Engineer: The target is a CBS domain-containing protein from a Verrucomicrobiota bacterium.

Target sequence: MIHNVVDFRSVKVRDVMLPSAKVVALPPDASTREAVELSASSGLDRLPVITSGGQPAGLINVLDILLEQNGNKPLANYIRRIVTTNEEESAYRVVQQLRAARLGLAAVLDRRKNFCGIVTLEDLVRYLVSSSEARA

Starting antibody Fv, with heavy (H:) and light (L:) chains each numbered sequentially: VH: QVQLQESGPGLVKPSETLSLTCAVSGYSISDVYEWGWIRQPPGKGLEWIGSIIQLEVPFYNPSLKSRVTISVDTSKNQFSLKLSSVTAADTAVYYCAGSEWDEDLFANWGQGTLVTVSS VL: QSVLTQPPSVSAAPGQKVTISCSGSSSNIGRYSVSWYQQLPGTAPKKLIYDNSNRPSGIPDRFSGSKSGTSATLGITGLQTGDEADYYCGTYDDYDIPVFGGGTKLEIK

Folding the sequences together gives this model.
């Protein structure tokens, strides 16, 4: 509906994001075994790579590791660039960004460019569907 | 006011290691999302060599990957390139560059330094 | 053999307008933001355009950028002799690789 479109554009990434304190992540020097084990225990198929300084530096898609035979390559070979956005960005714009890219996950930065959360395409879509239903 | 300056030997012999340093001033190296190296053979276009994200996560051009190491020295506010096993094909102007996360691609570039690989 | 294709050269008179094209694919320009660079003779590249159409501070509005599908365009109006340079487009690809066009030499006659 037209009203849902207006509400959709007013929703900020910070309203939907998983705050950084709750984010499950890997350090850059983790092993592929650690990545697979963390994925299995958390139920997450994509894991952010967060530096010792607490900043987002990459993304692991665990499926890439699992599709590789016997995984004798270091984790660094599987680290992809992570899409970033800011906490004040509209959820609508980030949905469009993530649908165009195959990554499906963005790191969220505050105005000082510090890591403050993550957001997934699934979480954005789920939130917007729930918001639309609640208003109806 | 961010300034980047490449330094290192201008002449390198074949099979040796090309080693360059980028000194950063006007900015803490820790405040920039991506630091990278790009080269330009004389009269030719730009080729990305590699980057380091958040000082800790390197990304390298697959065509060069086995020969490239990028490292950081935060105490000197510098980052470095090593390219091993060079040949005449590695003769180029080498640039260091940096970008914030919202600048898309490299915004701040050094002046460039010519490295000639010759016996 | 650049990933992104640009014309090798363009020319125009002072005060005129030119456009410089940059052609890529769905795995680069079609998905990712395009930047444009000016490289004056003997100097480093200088960013003119980021995020397809935005100008960094200090870049005059006679420089413009646009993107449609898998192609990008740099527009320069009110050409000045100081605009004689090489111009490069750049973007990321699906493999996290920065890729550049082969460059376009702008000659002012």
């Amino acid at each position: 509906m037209i009203h849902n479109v207006v509400d959709f554009r007013s929703v900020k990434v910070r309203d939907v994001m998983l705050p950084s304190a709750k984010v499950v992540a890997l350090p850059p020097d983790a092993s592929t075994r650690e990545a697979v084990e963390l994925s299995a225990s958390s139920g997450l198929d994509r894991l952010p790579v967060i530096t010792s300084g607490g900043q987002p530096a990459g993304l692991i898609n665990v499926l890439d590791i699992l599709l590789e035979q016997n995984g004798n390559k270091p984790l660094a070979n599987y680290i992809r660039r992570i899409v970033t956005t800011n906490e004040e960005e509209s959820a609508y714009r980030v949905v469009q960004q993530l649908r165009a890219a195959r990554l499906g996950l963005a790191a969220v930065l505050d105005r000082r460019k510090n890591f403050c959360g993550i957001v997934t395409l699934e979480d954005l879509v789920r939130y917007l569907v729930s918001s639309s239903e609640a208003r109806a | 006011q961010v300034q980047l300056q490449e330094s290192g030997p201008g002449l390198v012999k074949p099979s040796e290691t090309l080693s360059l340093t980028c000194a950063v001033s006007g900015y803490s190296i820790s405040d920039v999302y991506e630091w990278g190296w790009i080269r330009q053979p004389p009269g030719k276009g730009l080729e990305w060599i590699g980057s380091i994200i958040q000082l800790e996560v390197p990304f390298y051009n697959p065509s060069l990957k086995s020969r490239v190491t990028i490292s950081v020295d935060t105490s000197k506010n510098q980052f470095s390139l090593k390219l091993s096993s060079v040949t005449a094909a590695d003769t180029a102007v080498y640039y260091c560059a940096g970008s914030e996360w919202d600048e898309d691609l490299f915004a701040n570039w050094g002046q460039g330094t010519l490295v000639t690989v010759s016996s | 053999q650049s990933v992104l294709t640009q014309p090798p050269s363009v020319s125009a008179a002072p005060g005129q307008k030119v456009t410089i094209s940059c052609s890529g694919s769905s795995s680069n320009i079609g998905r990712y933001s395009v930047s444009w660079y000016q490289q004056l003779p003997g100097t480093a590249p200088k960013k003119l355009i980021y995020d397809n159409s935005n100008r960094p501070s200090g870049i005059p509005d006679r420089f413009s950028g646009s993107k449609s599908g898998t192609s990008a365009t740099l527009g320069i109006t009110g050409l000045q002799t100081g605009d004689e340079a090489d111009y490069y487009c750049g973007t990321y690809d699906d493999y996290d690789i920065p890729v550049f066009g082969g460059g376009t030499k702008l000659e002012i006659k």

Analyst: All structures and binding changes here come from computational prediction, with nothing measured at the bench.

Engineer: What do H:F59E and H:D102W do in the first step?

Analyst: H:Phe59 rests against the target's Ile79, Arg80 and Arg81, while H:Asp102 has no lasting contact. The pair ranks far worse than the starting design, with no reliable pose. Losing the ring's broad surface may be costly, but the added tryptophan could also be responsible.

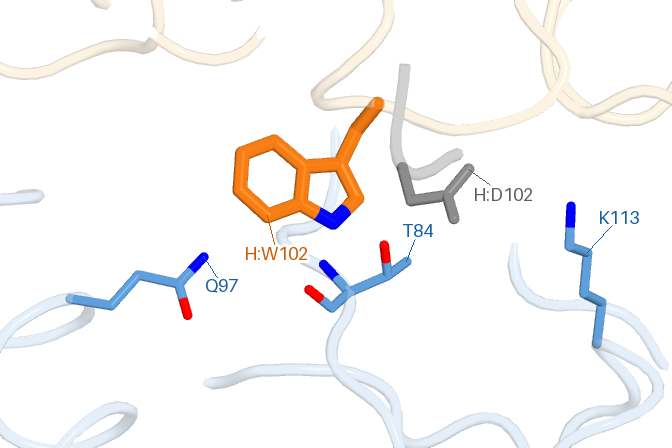
H:D102W overlaid on the earlier pose near Thr84, Gln97 and Lys113, with the old side chain gray, the new one orange and target residues blue. Dashes in these pictures mark polar contacts in a single prediction; a bond that most other predictions lack is treated as absent in the text.

Engineer: How about H:V57D with L:Y92D?

Analyst: H:Val57 sits among the target's Pro28, Ala57 and Ile79, and L:Tyr92 leans on Arg81. Together they are predicted to diminish binding sharply. The model finds no convincing complex, plausibly because a carboxylate at H:57 would shed water to enter a nonpolar patch.

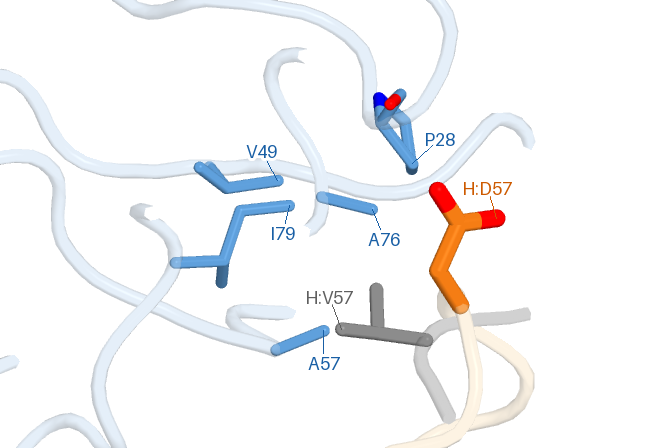
H:V57D overlaid on the earlier pose beside Pro28, Ala57 and Ile79.

Engineer: And H:E34D, H:F59V and L:D96W?

Analyst: H:Glu34 forms a salt bridge with Arg81, and H:Phe59 covers Ile79 through Arg81. L:Asp96 pairs with Arg80 and hydrogen-bonds to Arg81 through backbone atoms. This variant ranks far lower and has no dependable pose. All three substitutions disturb the surroundings of these arginines, so the blame cannot be divided.

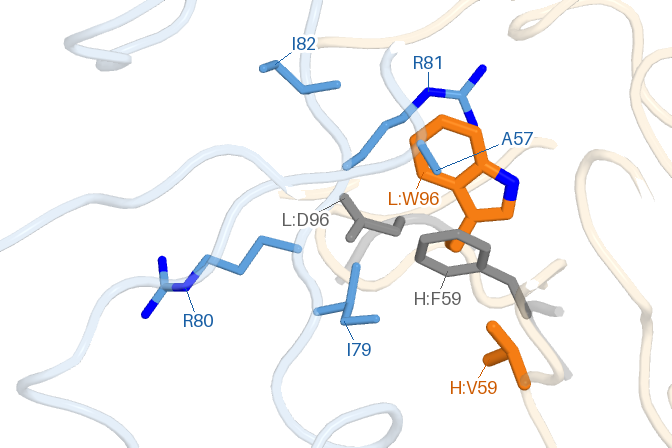
L:D96W and H:F59V near Ile79, Arg80 and Arg81.

Engineer: What happens with H:Q54K and H:E56M?

Analyst: In CDR-H2, H:Gln54 lies against Gln55 and Ala57, while H:Glu56 touches Thr51 and hydrogen-bonds to Ser52, including its backbone. The step is predicted to be strongly deleterious. The pose is uncertain, but methionine is unlikely to replace a carboxylate's hydrogen bonds.

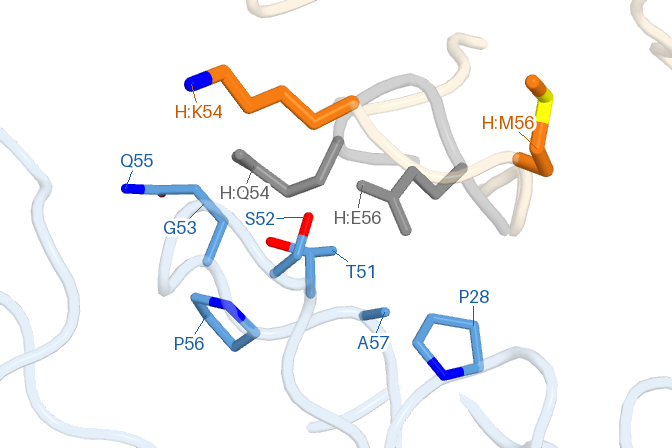
H:E56M and H:Q54K near Thr51, Ser52, Gln55 and Ala57.

Engineer: What about H:E100Q with L:D96E?

Analyst: H:Glu100 makes a salt bridge to Lys113, as L:Asp96 does to Arg80. The combination is predicted to be neutral, so the starting design remains the reference. H:Gln100 only grazes Lys113, L:Glu96 keeps the Arg80 bridge, and L:Arg31 picks up Ala101. The Lys113 bridge may be dispensable, unless other changes compensate.

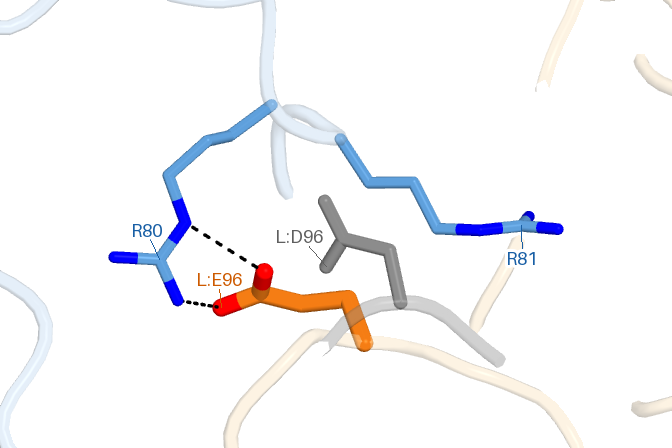
L:D96E beside Arg80 and Arg81.

Engineer: How do L:D94Y, L:Y95D and L:D96Y fare in CDR-L3?

Analyst: The backbone of L:Asp94 hydrogen-bonds to Arg80 and Arg102, L:Tyr95 brushes Arg80, and L:Asp96 engages Arg80 and Arg81. The trio ranks worse. L:Asp95 takes over the Arg80 bridge and L:Tyr96 keeps a backbone bond to Arg81, but position 94 loses its hydrogen bonds and L:Tyr92 leaves Arg81. Relocating the acid apparently does not offset those losses.

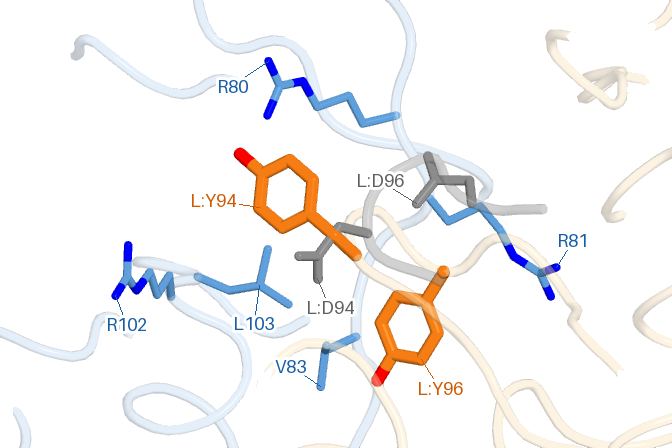
L:D96Y and L:D94Y near Arg80, Arg81 and Arg102.

Engineer: And H:W101Y with L:Y92N?

Analyst: H:Trp101, in CDR-H3, spans Thr84, Thr85, Asn86, Leu109 and Lys113, while L:Tyr92 contacts Arg81. The pair is predicted to boost binding and becomes the reference. H:Tyr101 keeps those neighbors except Asn86, L:Asn92 has no persistent partner, and H:Gln54 gains a hydrogen bond to the Pro56 backbone. That bond may help, but neither substitution can be credited alone.

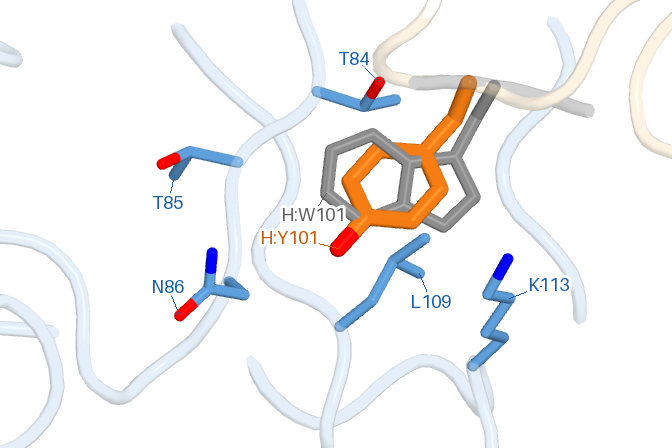
H:W101Y among Thr84, Thr85, Asn86, Leu109 and Lys113.

Engineer: From that reference, what do H:S51N and L:D96R do?

Analyst: H:Ser51 is just within reach of Arg81, and L:Asp96 still holds Arg80 and Arg81. The result ranks far lower, without a trustworthy pose. An arginine facing these target arginines probably turns attraction into repulsion, though the asparagine could add crowding.

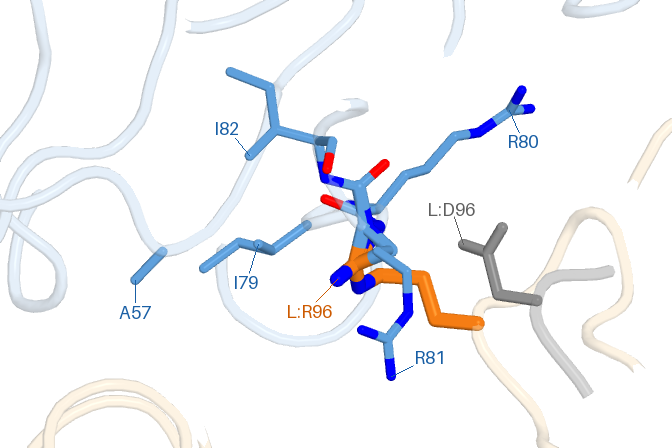
L:D96R near Ile79, Arg80 and Arg81.

Engineer: How about H:E56R and H:E100Y?

Analyst: H:Glu56 grips the Thr51–Ser52 loop, and H:Glu100 pairs with Lys113. Replacing both is predicted to be highly deleterious, and no clear pose emerges. Since H:100 has already given up its charge in a neutral step, I suspect H:56, where arginine cannot accept hydrogen bonds as glutamate does.

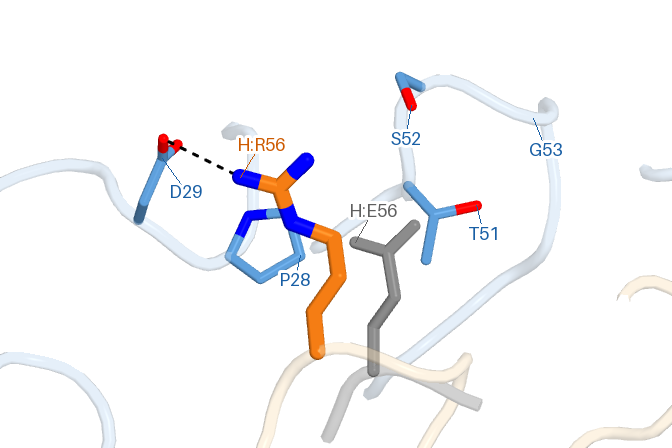
H:E56R near Thr51, Ser52 and Gly53.

Engineer: What comes of H:S51G, L:D51S and L:D94H?

Analyst: H:Ser51 skims Arg81, L:Asp51 in CDR-L2 forms a salt bridge with Arg93, and the L:Asp94 backbone bonds to Arg80. This set ranks much worse. H:Gly51 and L:Ser51 make no lasting contact, L:His94 only brushes Arg102, and H:Gln54 loses its Pro56 bond. Removing two acids that face arginines probably weakens electrostatic attraction.

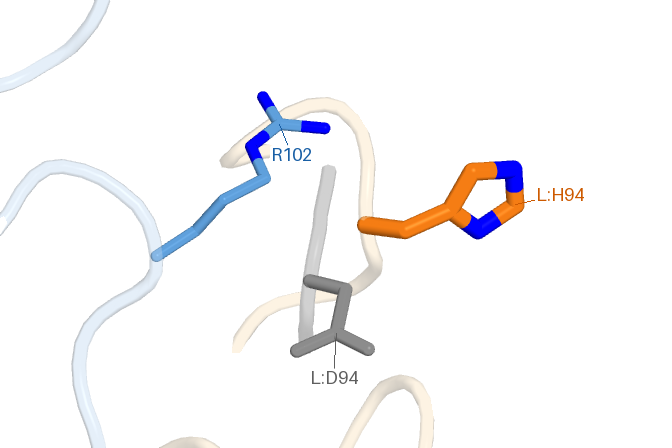
L:D94H beside Arg102.

Engineer: And H:Y101L with L:D96E?

Analyst: H:Tyr101 covers Thr84, Thr85, Leu109 and Lys113, and L:Asp96 bonds to Arg80 and Arg81. The step is predicted to diminish binding. H:Leu101 retains only Leu109, L:Glu96 merely rests on Arg81 and Val83, and the Arg80 and Lys113 bridges from L:96 and H:100 disappear despite new contacts elsewhere. L:D96E is part of an earlier neutral step, so losing the flat ring seems the likelier cause.

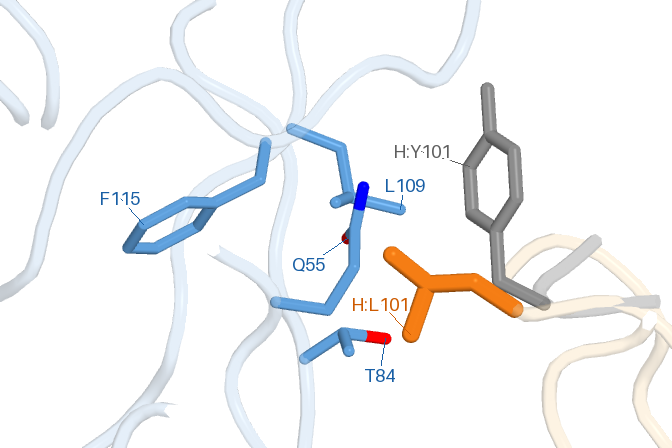
H:Y101L near Thr84 and Leu109, with the old binder overlaid on the new pose.

Engineer: What about H:I53V, H:Q54F and L:Y95N?

Analyst: H:Ile53 contacts Ala57, H:Gln54 lies along Gln55 and Ala57 while bonding to the Pro56 backbone, and L:Tyr95 hardly reaches Arg80. The variant ranks higher, and all three carry forward in the new reference. H:Val53 keeps Ala57, H:Phe54 lies across Gln55 through Ala57 without the hydrogen bond, and L:Asn95 stays marginal. H:Glu56 adds packing against Ser52, and H:Glu100 against Lys113, so the loops may simply settle better.

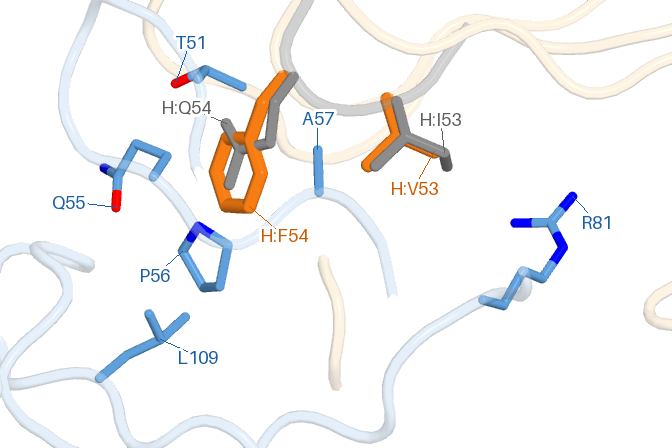
H:Q54F and H:I53V near Gln55, Pro56 and Ala57.

Engineer: What do H:F54G and H:Y101W do?

Analyst: H:Phe54 covers Gln55 through Ala57, and H:Tyr101 now touches Thr84, Thr85 and Leu109. The pair is predicted to be beneficial and becomes the reference. H:Trp101 makes a backbone hydrogen bond to Thr84 and reaches Thr85, Asn86, Leu109 and Lys113. H:Gly54 scarcely touches the target and H:Glu100 packs less on Lys113, but H:Tyr33 gains a bond to the Pro56 backbone. Glycine may make room for that bond while tryptophan covers more surface, though their effects are not separated.

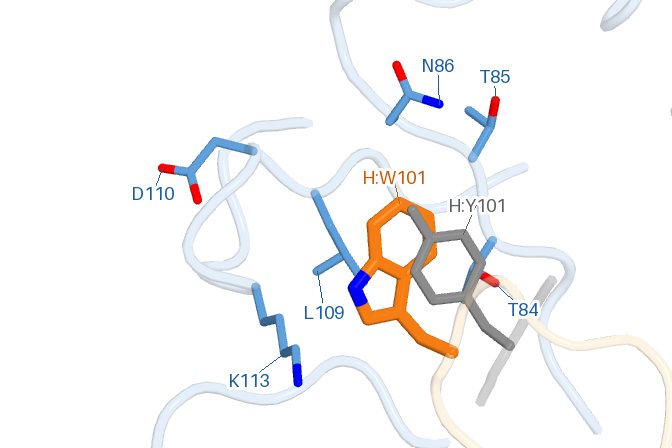
H:Y101W among Thr84, Thr85, Asn86, Leu109 and Lys113.

Engineer: How do H:V53K, H:V57A and H:F59E fare?

Analyst: H:Val53 meets Ala57, H:Val57 sits among Pro28, Ala57 and Ile79, and H:Phe59 covers Ile79 through Arg81. The variant ranks far below the reference and cannot be placed with confidence. Adding charges and trimming a valine probably dismantles this hydrophobic cluster.

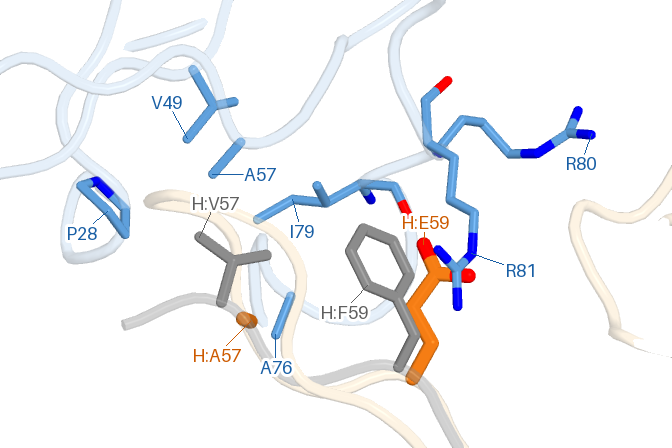
H:V57A and H:F59E overlaid on the earlier pose near Pro28, Ala57, Ile79 and Arg81.

Engineer: And H:E56K, H:F59M and H:E100G?

Analyst: The original residues engage Thr51 and Ser52, Ile79 through Arg81, and Lys113, respectively. These substitutions are predicted to diminish binding greatly, leaving no credible pose. Lysine cannot accept the Ser52 hydrogen bonds and methionine lacks the flat ring, so either could contribute, as could a looser CDR-H3.

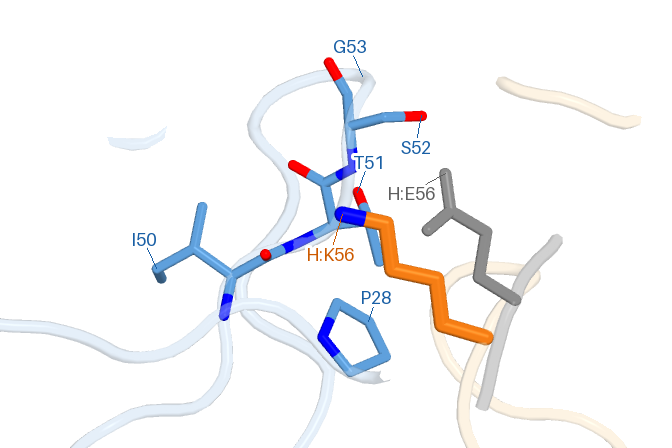
H:E56K overlaid on the earlier pose near Thr51, Ser52 and Gly53.

Engineer: What about H:G54D with H:E56A?

Analyst: H:Gly54 lightly touches Thr51 and Gln55, while H:Glu56 bonds to Ser52. The pair ranks far worse, with the pose unresolved. An acid two positions away apparently cannot stand in for the glutamate, and it may itself strain the loop.

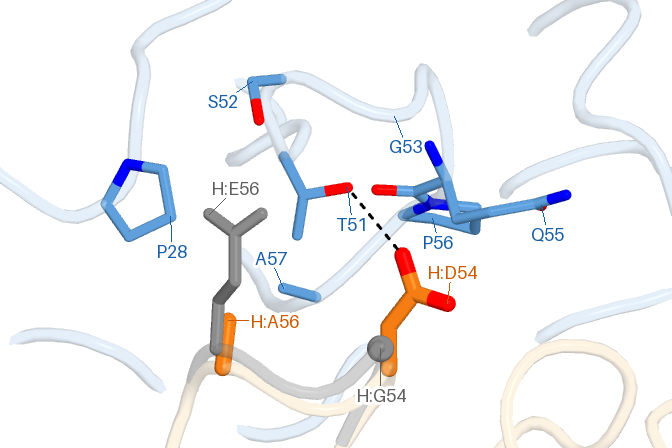
H:E56A and H:G54D near Thr51, Ser52 and Gln55.

Engineer: And H:Y33R with H:V53N?

Analyst: H:Tyr33, in CDR-H1, hydrogen-bonds to the Pro56 backbone, and H:Val53 contacts Ala57. The step is predicted to be severely deleterious and yields no reliable complex. Arginine may fit poorly on this basic face, and asparagine puts a polar group against a methyl.

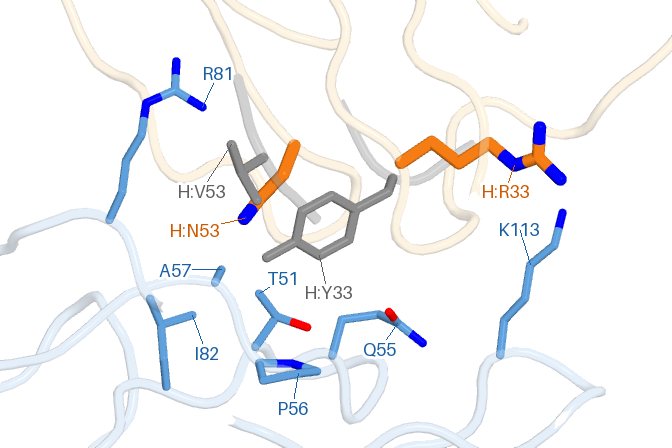
H:Y33R and H:V53N overlaid on the earlier pose near Pro56, Ala57 and Arg81.

Engineer: Which design comes out best overall?

Analyst: The reference established by H:F54G and H:Y101W ranks far better than the start, and its predicted interface is confident. Its net substitutions are H:I53V, H:Q54G, L:Y92N and L:Y95N, with the original H:Trp101 restored.

Final sequence: VH: QVQLQESGPGLVKPSETLSLTCAVSGYSISDVYEWGWIRQPPGKGLEWIGSIVGLEVPFYNPSLKSRVTISVDTSKNQFSLKLSSVTAADTAVYYCAGSEWDEDLFANWGQGTLVTVSS VL: QSVLTQPPSVSAAPGQKVTISCSGSSSNIGRYSVSWYQQLPGTAPKKLIYDNSNRPSGIPDRFSGSKSGTSATLGITGLQTGDEADYYCGTNDDNDIPVFGGGTKLEIK

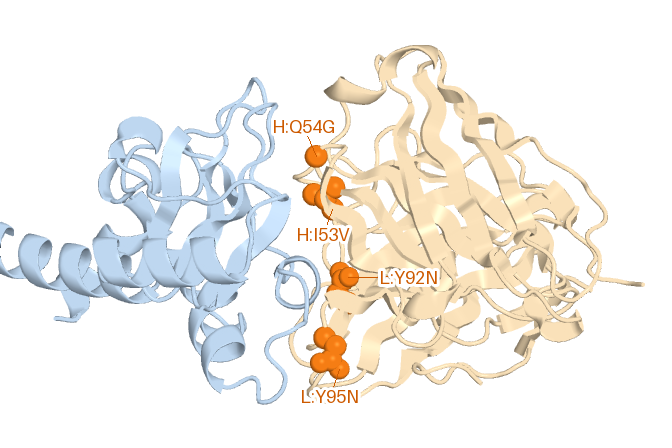
The final complex, with the target pale blue, the binder pale orange and side chains that differ from the start as orange spheres.

Engineer: So what does this target want from a binder?

Analyst: The predictions favor a hydrophobic center surrounded by acids, although every step combines substitutions, so individual roles are inferred. The center has a branched nonpolar residue at H:53 against Ala57, valine at H:57 between Pro28 and Ile79, and phenylalanine at H:59 over Ile79 through Arg81. An aromatic ring at H:101, tryptophan in the best design, covers the Thr84–Asn86 strand and Leu109.

Around these, they favor H:Glu56 for Ser52, H:Tyr33 for the Pro56 backbone, and acids facing the arginines: H:Glu34 for Arg81, L:Asp96 for Arg80 and L:Asp51 for Arg93, with L:Asp94 adding a backbone bond. The H:Glu100 bridge to Lys113 looks more negotiable, and H:54, L:92 and L:95 do not appear to need large side chains.

They argue against charged or polar groups in the hydrophobic cluster, a nonaromatic H:101, and positive charge facing Arg80 and Arg81. Every variant that replaces H:Glu56 or H:Phe59 ranks far lower, so the predictions favor keeping both.